Student: The target is an EthD domain-containing protein from Nocardioides: MFRLTVQYDVPSDPATFDTQYFSQHVPLCASIPGLQATTFSKPRVVGPGTAPYLVAELDFEDVDSFKAAMASPEMGAVAADADTLPAGRVMFTGQLSDG

The starting antibody Fv, numbered sequentially along each chain, is: VH: EVQLVQSGPELKKPGASVKVSCKASGYTSAIGVINWVRQAPGQGLEWMGWIDLYDGDPTYADDFKGRFVFSLDTSVSTAYLQISSLKAEDTAVYYCERYDEYPNWGQGTLVTVSS VL: DIQVTQSPSSLSASVGDRVTITCITSTDVKKQLNWYQQKPGKVPKLLISGASNLQPGVPSRFSGSGSGTDFTLTISSLQPEDVATYYCLQYKKTPQTFGQGTKVEIK

Tutor: All structures and binding effects here are computed predictions, not experimental findings.

Student: With H: and L: marking the antibody's heavy and light chains, and target residues unprefixed, what does H:S29→R + H:Y54→K do?

Tutor: This variant is predicted to bind worse, so the starting design remains the parent sequence. Originally, H:S29 in CDR-H1 grazes A79 and D83, and H:Y54 in CDR-H2 rests against F66. The variant cannot be placed reliably, so its contacts are unknown, but lysine may be a poor substitute for a ring beside a hydrophobic residue.

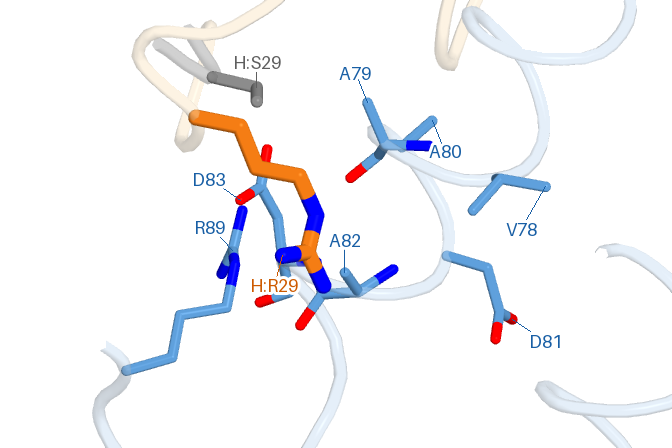
H:S29→R is overlaid on the earlier pose near A79 and D83, with the old side chain gray, the new one orange and target residues blue. Only one of the repeated predictions is pictured each time, with dashes for its possible hydrogen bonds; the text follows the consensus of the predictions, so the two can differ.

Student: What about H:Y27→H + L:Y91→E?

Tutor: Predicted binding is essentially unchanged, and the parent sequence stays. L:Y91 in CDR-L3 lies against S72, P73 and E74, hydrogen-bonding to E74. Glutamate keeps only S72 and brings a like charge near E74. Other gains may compensate: L:S49 bonds to E74, L:L46 meets P73 and H:W50 meets K67. In CDR-H1, the new histidine just reaches D83.

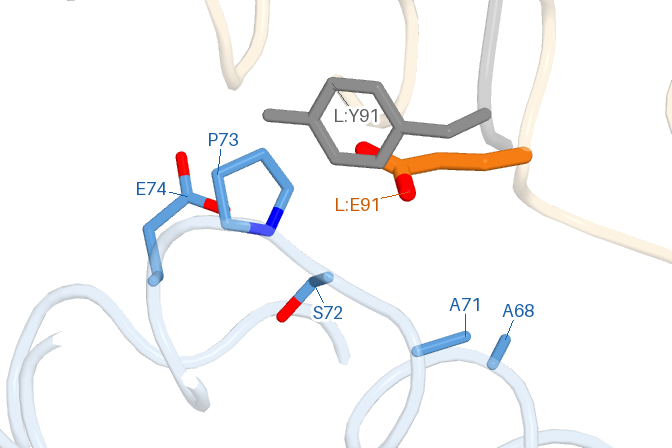
L:Y91→E is shown with S72, P73 and E74.

Student: And H:T28→Y + H:D52→F?

Tutor: The pair is predicted to bind better and becomes the parent sequence. H:D52 in CDR-H2 only brushes K67, whereas phenylalanine sits against both K67 and M70. A ring plausibly suits methionine and the hydrocarbon stem of lysine. H:28 makes no lasting contact either way, although its contribution cannot be separated.

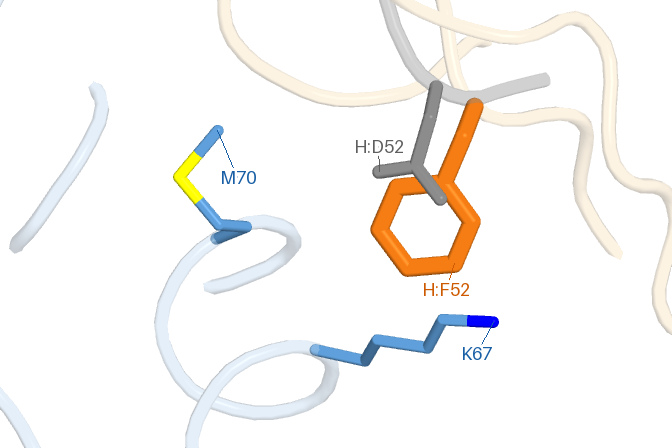
H:D52→F is shown with K67 and M70.

Student: How does H:D57→N + H:Y99→L fare?

Tutor: It is predicted to bind worse and is dropped. H:D57 in CDR-H2 forms a salt bridge with K67, which neutral asparagine cannot make. In CDR-H3, H:Y99 covers S72 and P73, while leucine retains only P73. Either loss could matter.

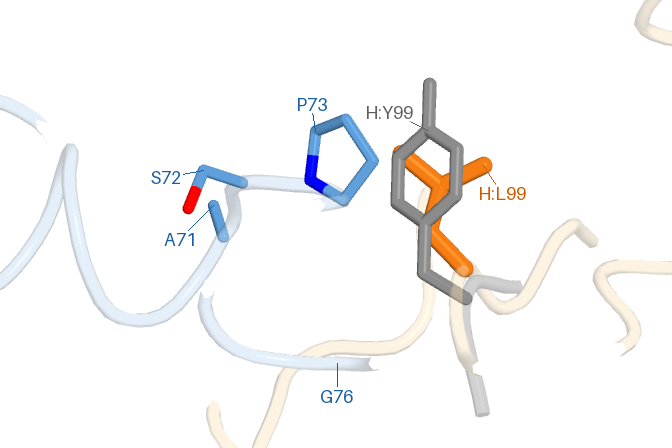
H:Y99→L is shown with A71, S72, P73 and G76.

Student: What happens with H:G32→S + H:Y54→R?

Tutor: Binding is predicted to be far worse, so neither edit is kept. In the parent sequence, H:Y54 contacts M70 and H:G32 in CDR-H1 skims it. The variant has no dependable placement. Arginine may be unwelcome near the positive K67, or the loop may need glycine's small size and flexibility.

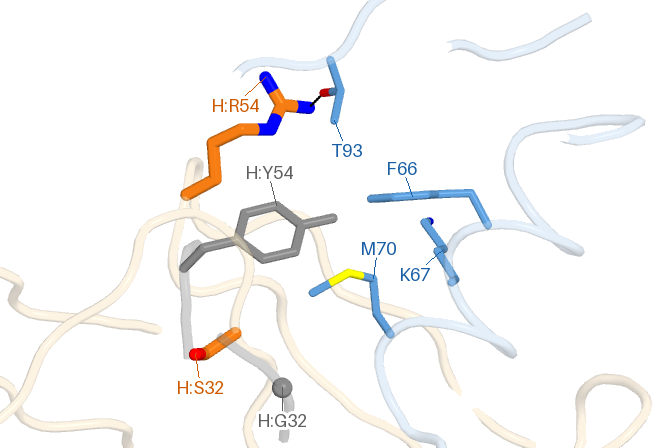
H:G32→S + H:Y54→R is shown with F66, K67, M70 and T93.

Student: And H:Y99→L + L:Y91→I?

Tutor: We keep the parent sequence, as this one is predicted to bind worse. Leucine here touches A71 as well as S72 and P73. Isoleucine, however, trades L:Y91's contacts and hydrogen bond for a contact with P33. L:S49 takes over bonding to E74, but aliphatic side chains apparently do not replace these two tyrosines adequately.

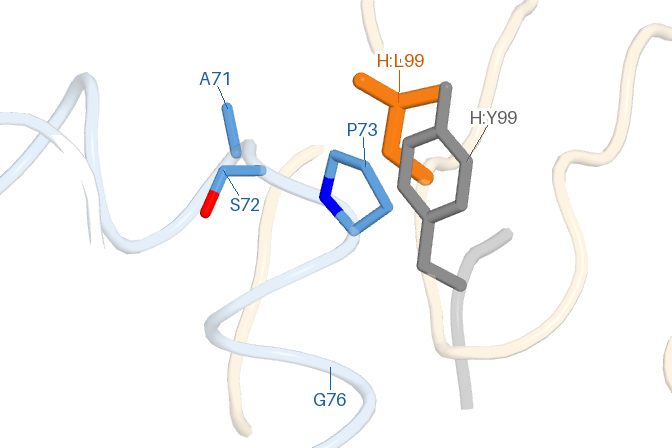
H:Y99→L is shown with A71, S72, P73 and G76.

Student: What of H:V33→M + L:Y91→T?

Tutor: This is predicted to bind worse and is set aside. H:V33 in CDR-H1 touches A71, and the longer methionine also reaches K67. Threonine gives up the tyrosine's hold on S72, P73 and E74, merely grazing A68. New contacts, including H:W50 with A68 and H:P103 with P73, seem insufficient to compensate.

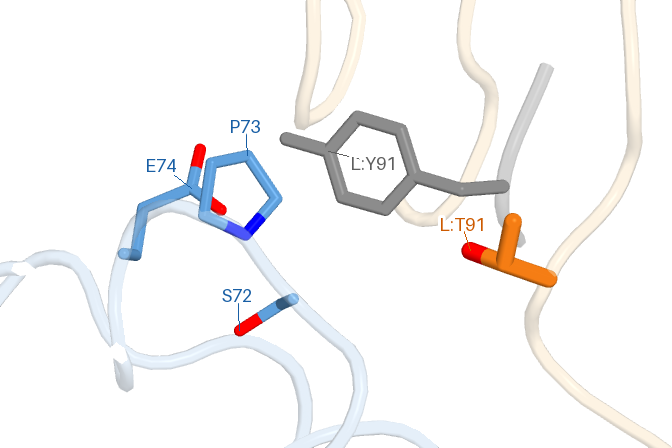
L:Y91→T is shown with S72, P73 and E74.

Student: How about H:V33→M + H:F52→E?

Tutor: The variant is predicted to bind far worse and is discarded. Its position on the target is uncertain, so I cannot say what replaces the contacts of H:V33 with A71 or H:F52 with K67 and M70. Glutamate might seem a natural partner for K67, but H:52 probably benefits more from a nonpolar surface. Methionine at H:33 could also crowd the site.

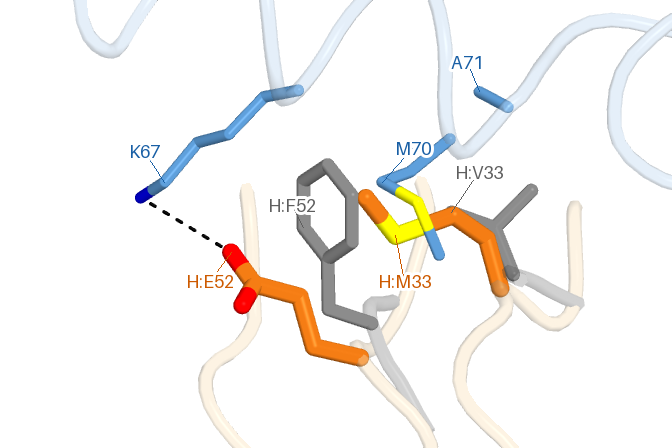
H:V33→M + H:F52→E is shown with K67, M70 and A71.

Student: What does H:E101→S + L:Q32→N give?

Tutor: A new parent sequence, predicted to bind better. Both side chains shrink and withdraw: H:101 in CDR-H3 leaves A80, and L:32 in CDR-L1 now only brushes P33. Meanwhile, H:Y27 gains D83 and H:D100 gains G76. Trimming may let neighboring residues settle closer, though neither edit can be credited alone.

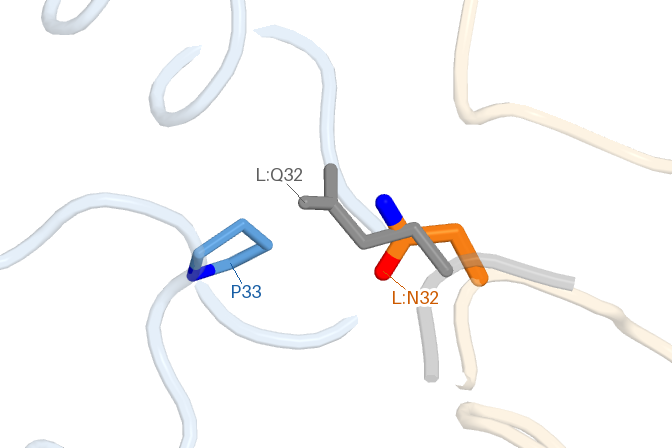
L:Q32→N is shown with P33.

Student: And H:Y99→V + L:V29→S?

Tutor: These are predicted to bind far worse and are left behind. H:Y99 spans A71, S72 and P73 in the parent sequence, but valine reaches only P73. H:Y27 also loses D83, H:I31 loses M75 and H:D100 loses G76, suggesting a wider loosening. L:29 has no steady target contact, so any effect there is probably indirect.

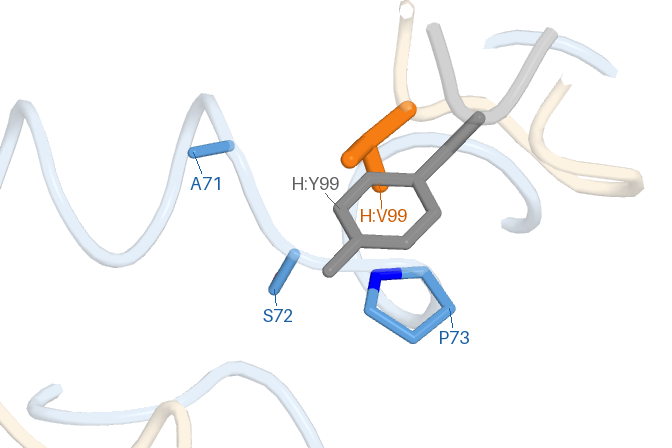
H:Y99→V is shown with A71, S72 and P73, with the old binder overlaid on the new pose.

Student: What about H:P58→T + L:K30→G?

Tutor: This variant is predicted to bind better, and both edits carry forward. Neither position holds the target before or after. Elsewhere in CDR-H2, H:Y54 gains F66 and K67, and H:D55 forms another salt bridge to K67. Removing proline may free that loop to adjust, but the CDR-L1 edit could contribute too.

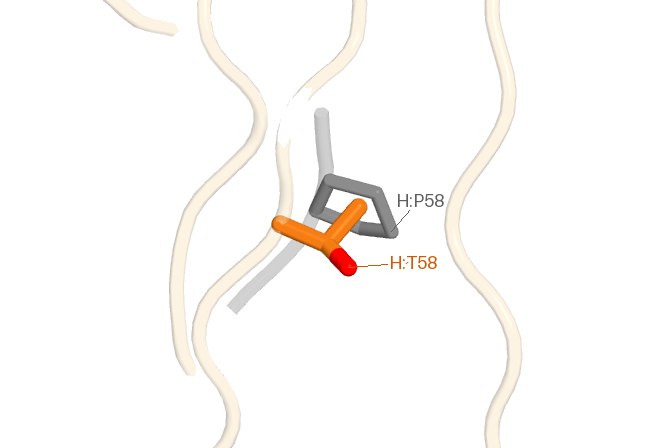
H:P58→T is shown, with no target residue close enough to draw.

Student: How does H:Y27→F + H:D57→N compare?

Tutor: It is predicted to bind worse, leaving the parent sequence in place. Without the tyrosine hydroxyl, H:27 loses its contact with D83. Asparagine reduces the H:57 salt bridge to a faint touch, and H:Y54 loses K67 as well. Both edits look conservative, yet each removes a potentially useful chemical feature.

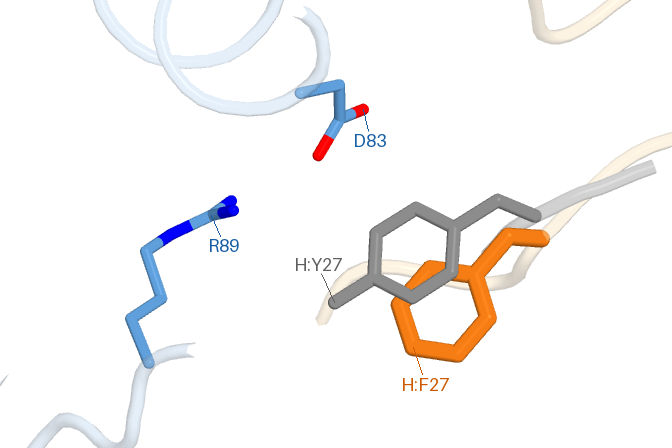
H:Y27→F is shown with D83 and R89.

Student: And H:Y27→N + L:Y91→S?

Tutor: Binding is predicted to be worse, so we pass over it. Asparagine hardly reaches D83, and serine loses both P73 and the hydrogen bond to E74. L:S49 and L:N53 bond to E74 instead, and L:L46 meets P73, but these apparently cannot offset losing both rings.

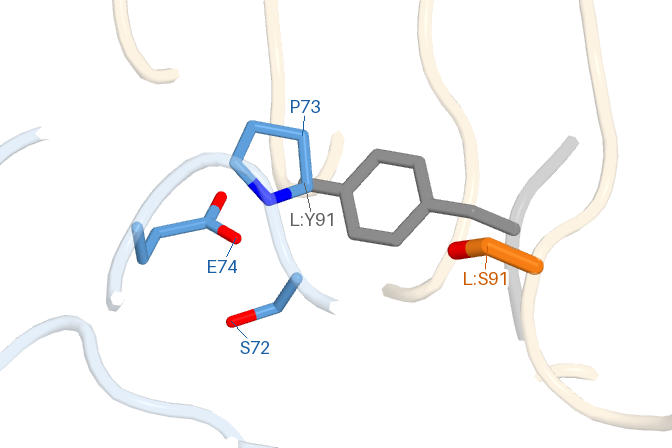
L:Y91→S is shown with S72, P73 and E74.

Student: What happens with H:Y99→V + H:S101→R?

Tutor: The parent sequence stands, with this variant predicted to bind far worse. Valine touches A71, S72 and P73, and arginine reaches A80, which serine does not. However, H:Y27 loses D83, and H:Y54 loses K67 and M70. The edited residues' own contacts do not explain the drop; a reshaped CDR-H3 may disturb the wider fit.

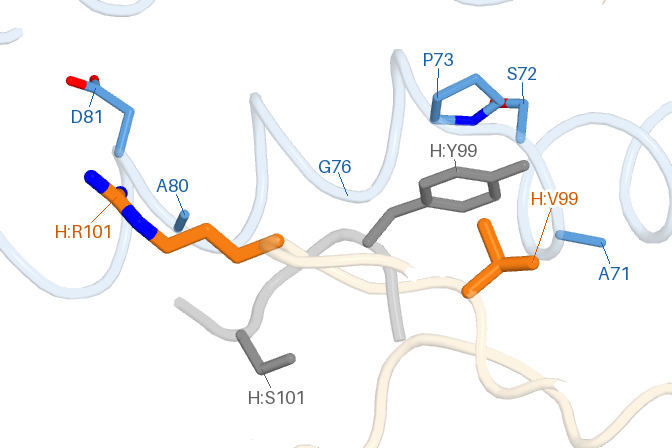
H:Y99→V + H:S101→R is shown with A71, S72, P73 and A80.

Student: What of H:Y54→L + L:Y91→Q?

Tutor: It is predicted to bind worse and is not kept. H:Y54 covers F66, K67 and M70, while leucine holds only M70, suggesting that a broad ring fits better. Glutamine keeps P73 but cedes the E74 hydrogen bond to L:S49. H:I31 also loses M70 and A79, and H:Y27 loses D83.

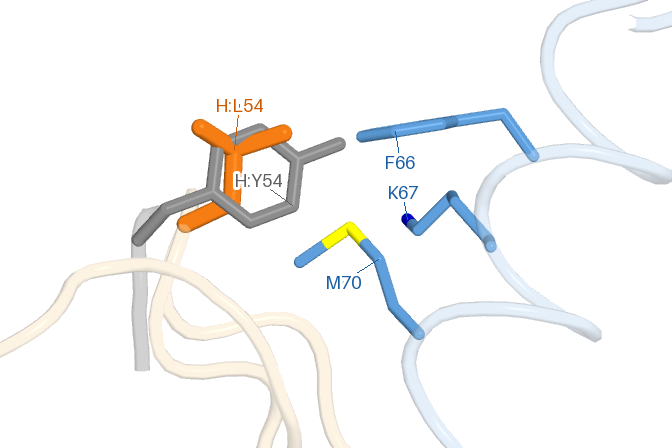
H:Y54→L is shown with F66, K67 and M70.

Student: And H:G32→D + H:D57→E?

Tutor: The pair is predicted to bind far worse and is dropped. Glutamate preserves the salt bridge to K67, while H:32 loses its light touch on M70 and H:D100 loses G76. Such modest changes hardly account for the outcome. Both variants replacing H:G32 fare far worse, hinting that the loop needs glycine, though neither isolates it.

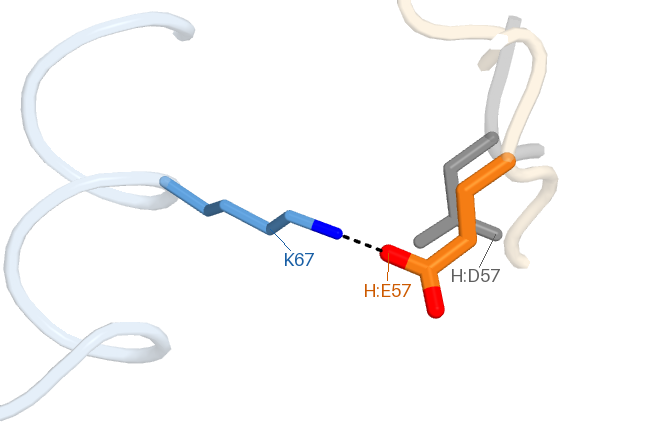
H:D57→E is shown with K67.

Student: How about H:F52→M + H:G56→F?

Tutor: This is predicted to bind better and becomes the parent sequence. Methionine keeps the contacts with K67 and M70, so H:52 seems to need nonpolar bulk more than a ring. H:56, also in CDR-H2, makes no stable contact either way. L:Y91 regains S72, but the contacts leave the gain largely unexplained.

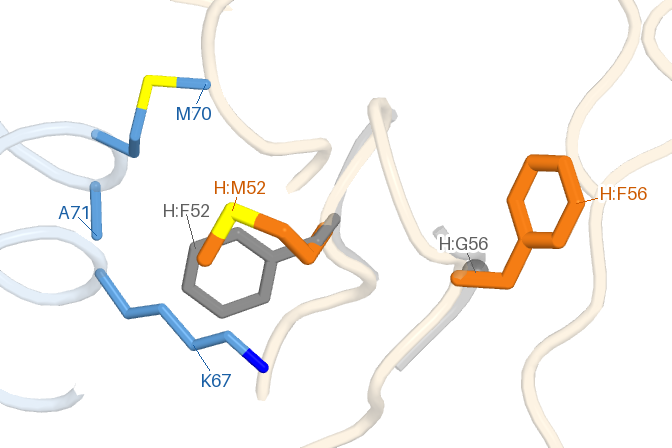
H:F52→M + H:G56→F is shown with K67, M70 and A71.

Student: What does H:Y27→D + H:V33→A do?

Tutor: It is predicted to bind worse, so the parent sequence remains. Aspartate loses the tyrosine's contact with D83, possibly through shorter reach and like-charge repulsion. Alanine still touches A71, with less surface to offer. H:Y99 gains A71, while H:D100 loses A80.

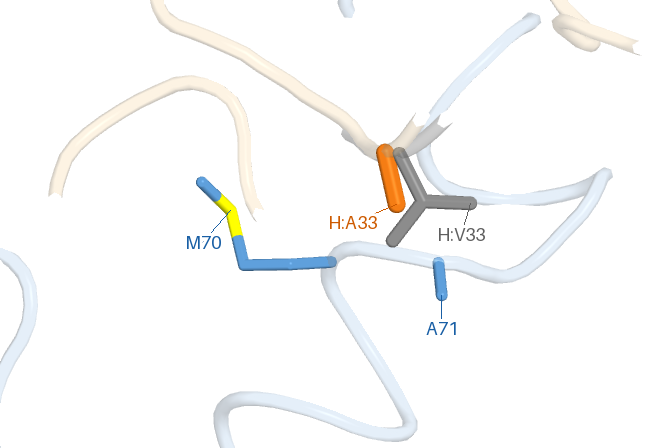
H:V33→A is shown with M70 and A71.

Student: Which design is best overall?

Tutor: The one carrying H:T28→Y + H:D52→M + H:G56→F + H:P58→T + H:E101→S + L:K30→G + L:Q32→N. It is predicted to bind far better than the start, with a confidently modelled interface.

Its sequence is: VH: EVQLVQSGPELKKPGASVKVSCKASGYYSAIGVINWVRQAPGQGLEWMGWIMLYDFDTTYADDFKGRFVFSLDTSVSTAYLQISSLKAEDTAVYYCERYDSYPNWGQGTLVTVSS VL: DIQVTQSPSSLSASVGDRVTITCITSTDVGKNLNWYQQKPGKVPKLLISGASNLQPGVPSRFSGSGSGTDFTLTISSLQPEDVATYYCLQYKKTPQTFGQGTKVEIK

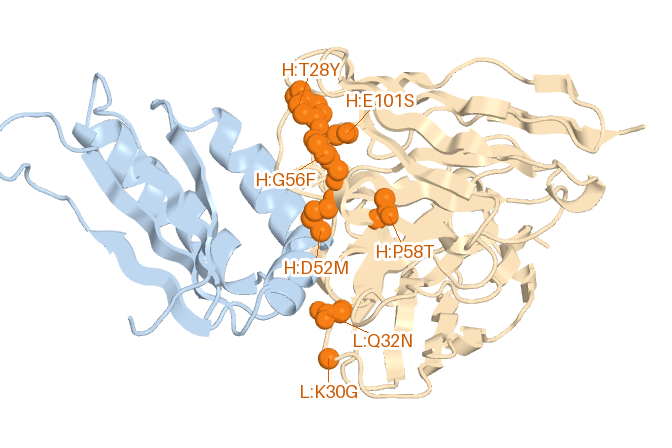
The final complex shows the target in pale blue and the binder in pale orange, with side chains that differ from the start as orange spheres.

Student: What does this target want from a binder?

Tutor: The predictions favor nonpolar cover over its mostly helical face, with acids beside K67. H:I31 lies against M70, M75, A79 and M91, while H:V33 and H:W50 cover A71. For K67 and M70, methionine or phenylalanine suits H:52, and tyrosine at H:54 also reaches F66. H:D55 and H:D57 supply the salt bridges.

Tyrosines are also favored at H:27 against D83, H:99 against S72 and P73, and L:91, which hydrogen-bonds to E74, although one variant loses H:Y27 and L:Y91 with no clear cost. H:D100 meets G76, A79 and A80, L:S49 adjoins P73, and the best design has smaller side chains at H:101 and L:32.

The predictions argue against charges at H:52 or H:54, neutralizing H:57, shrinking H:Y99 and replacing H:G32. Because every variant pairs its edits, each single-position preference remains an inference.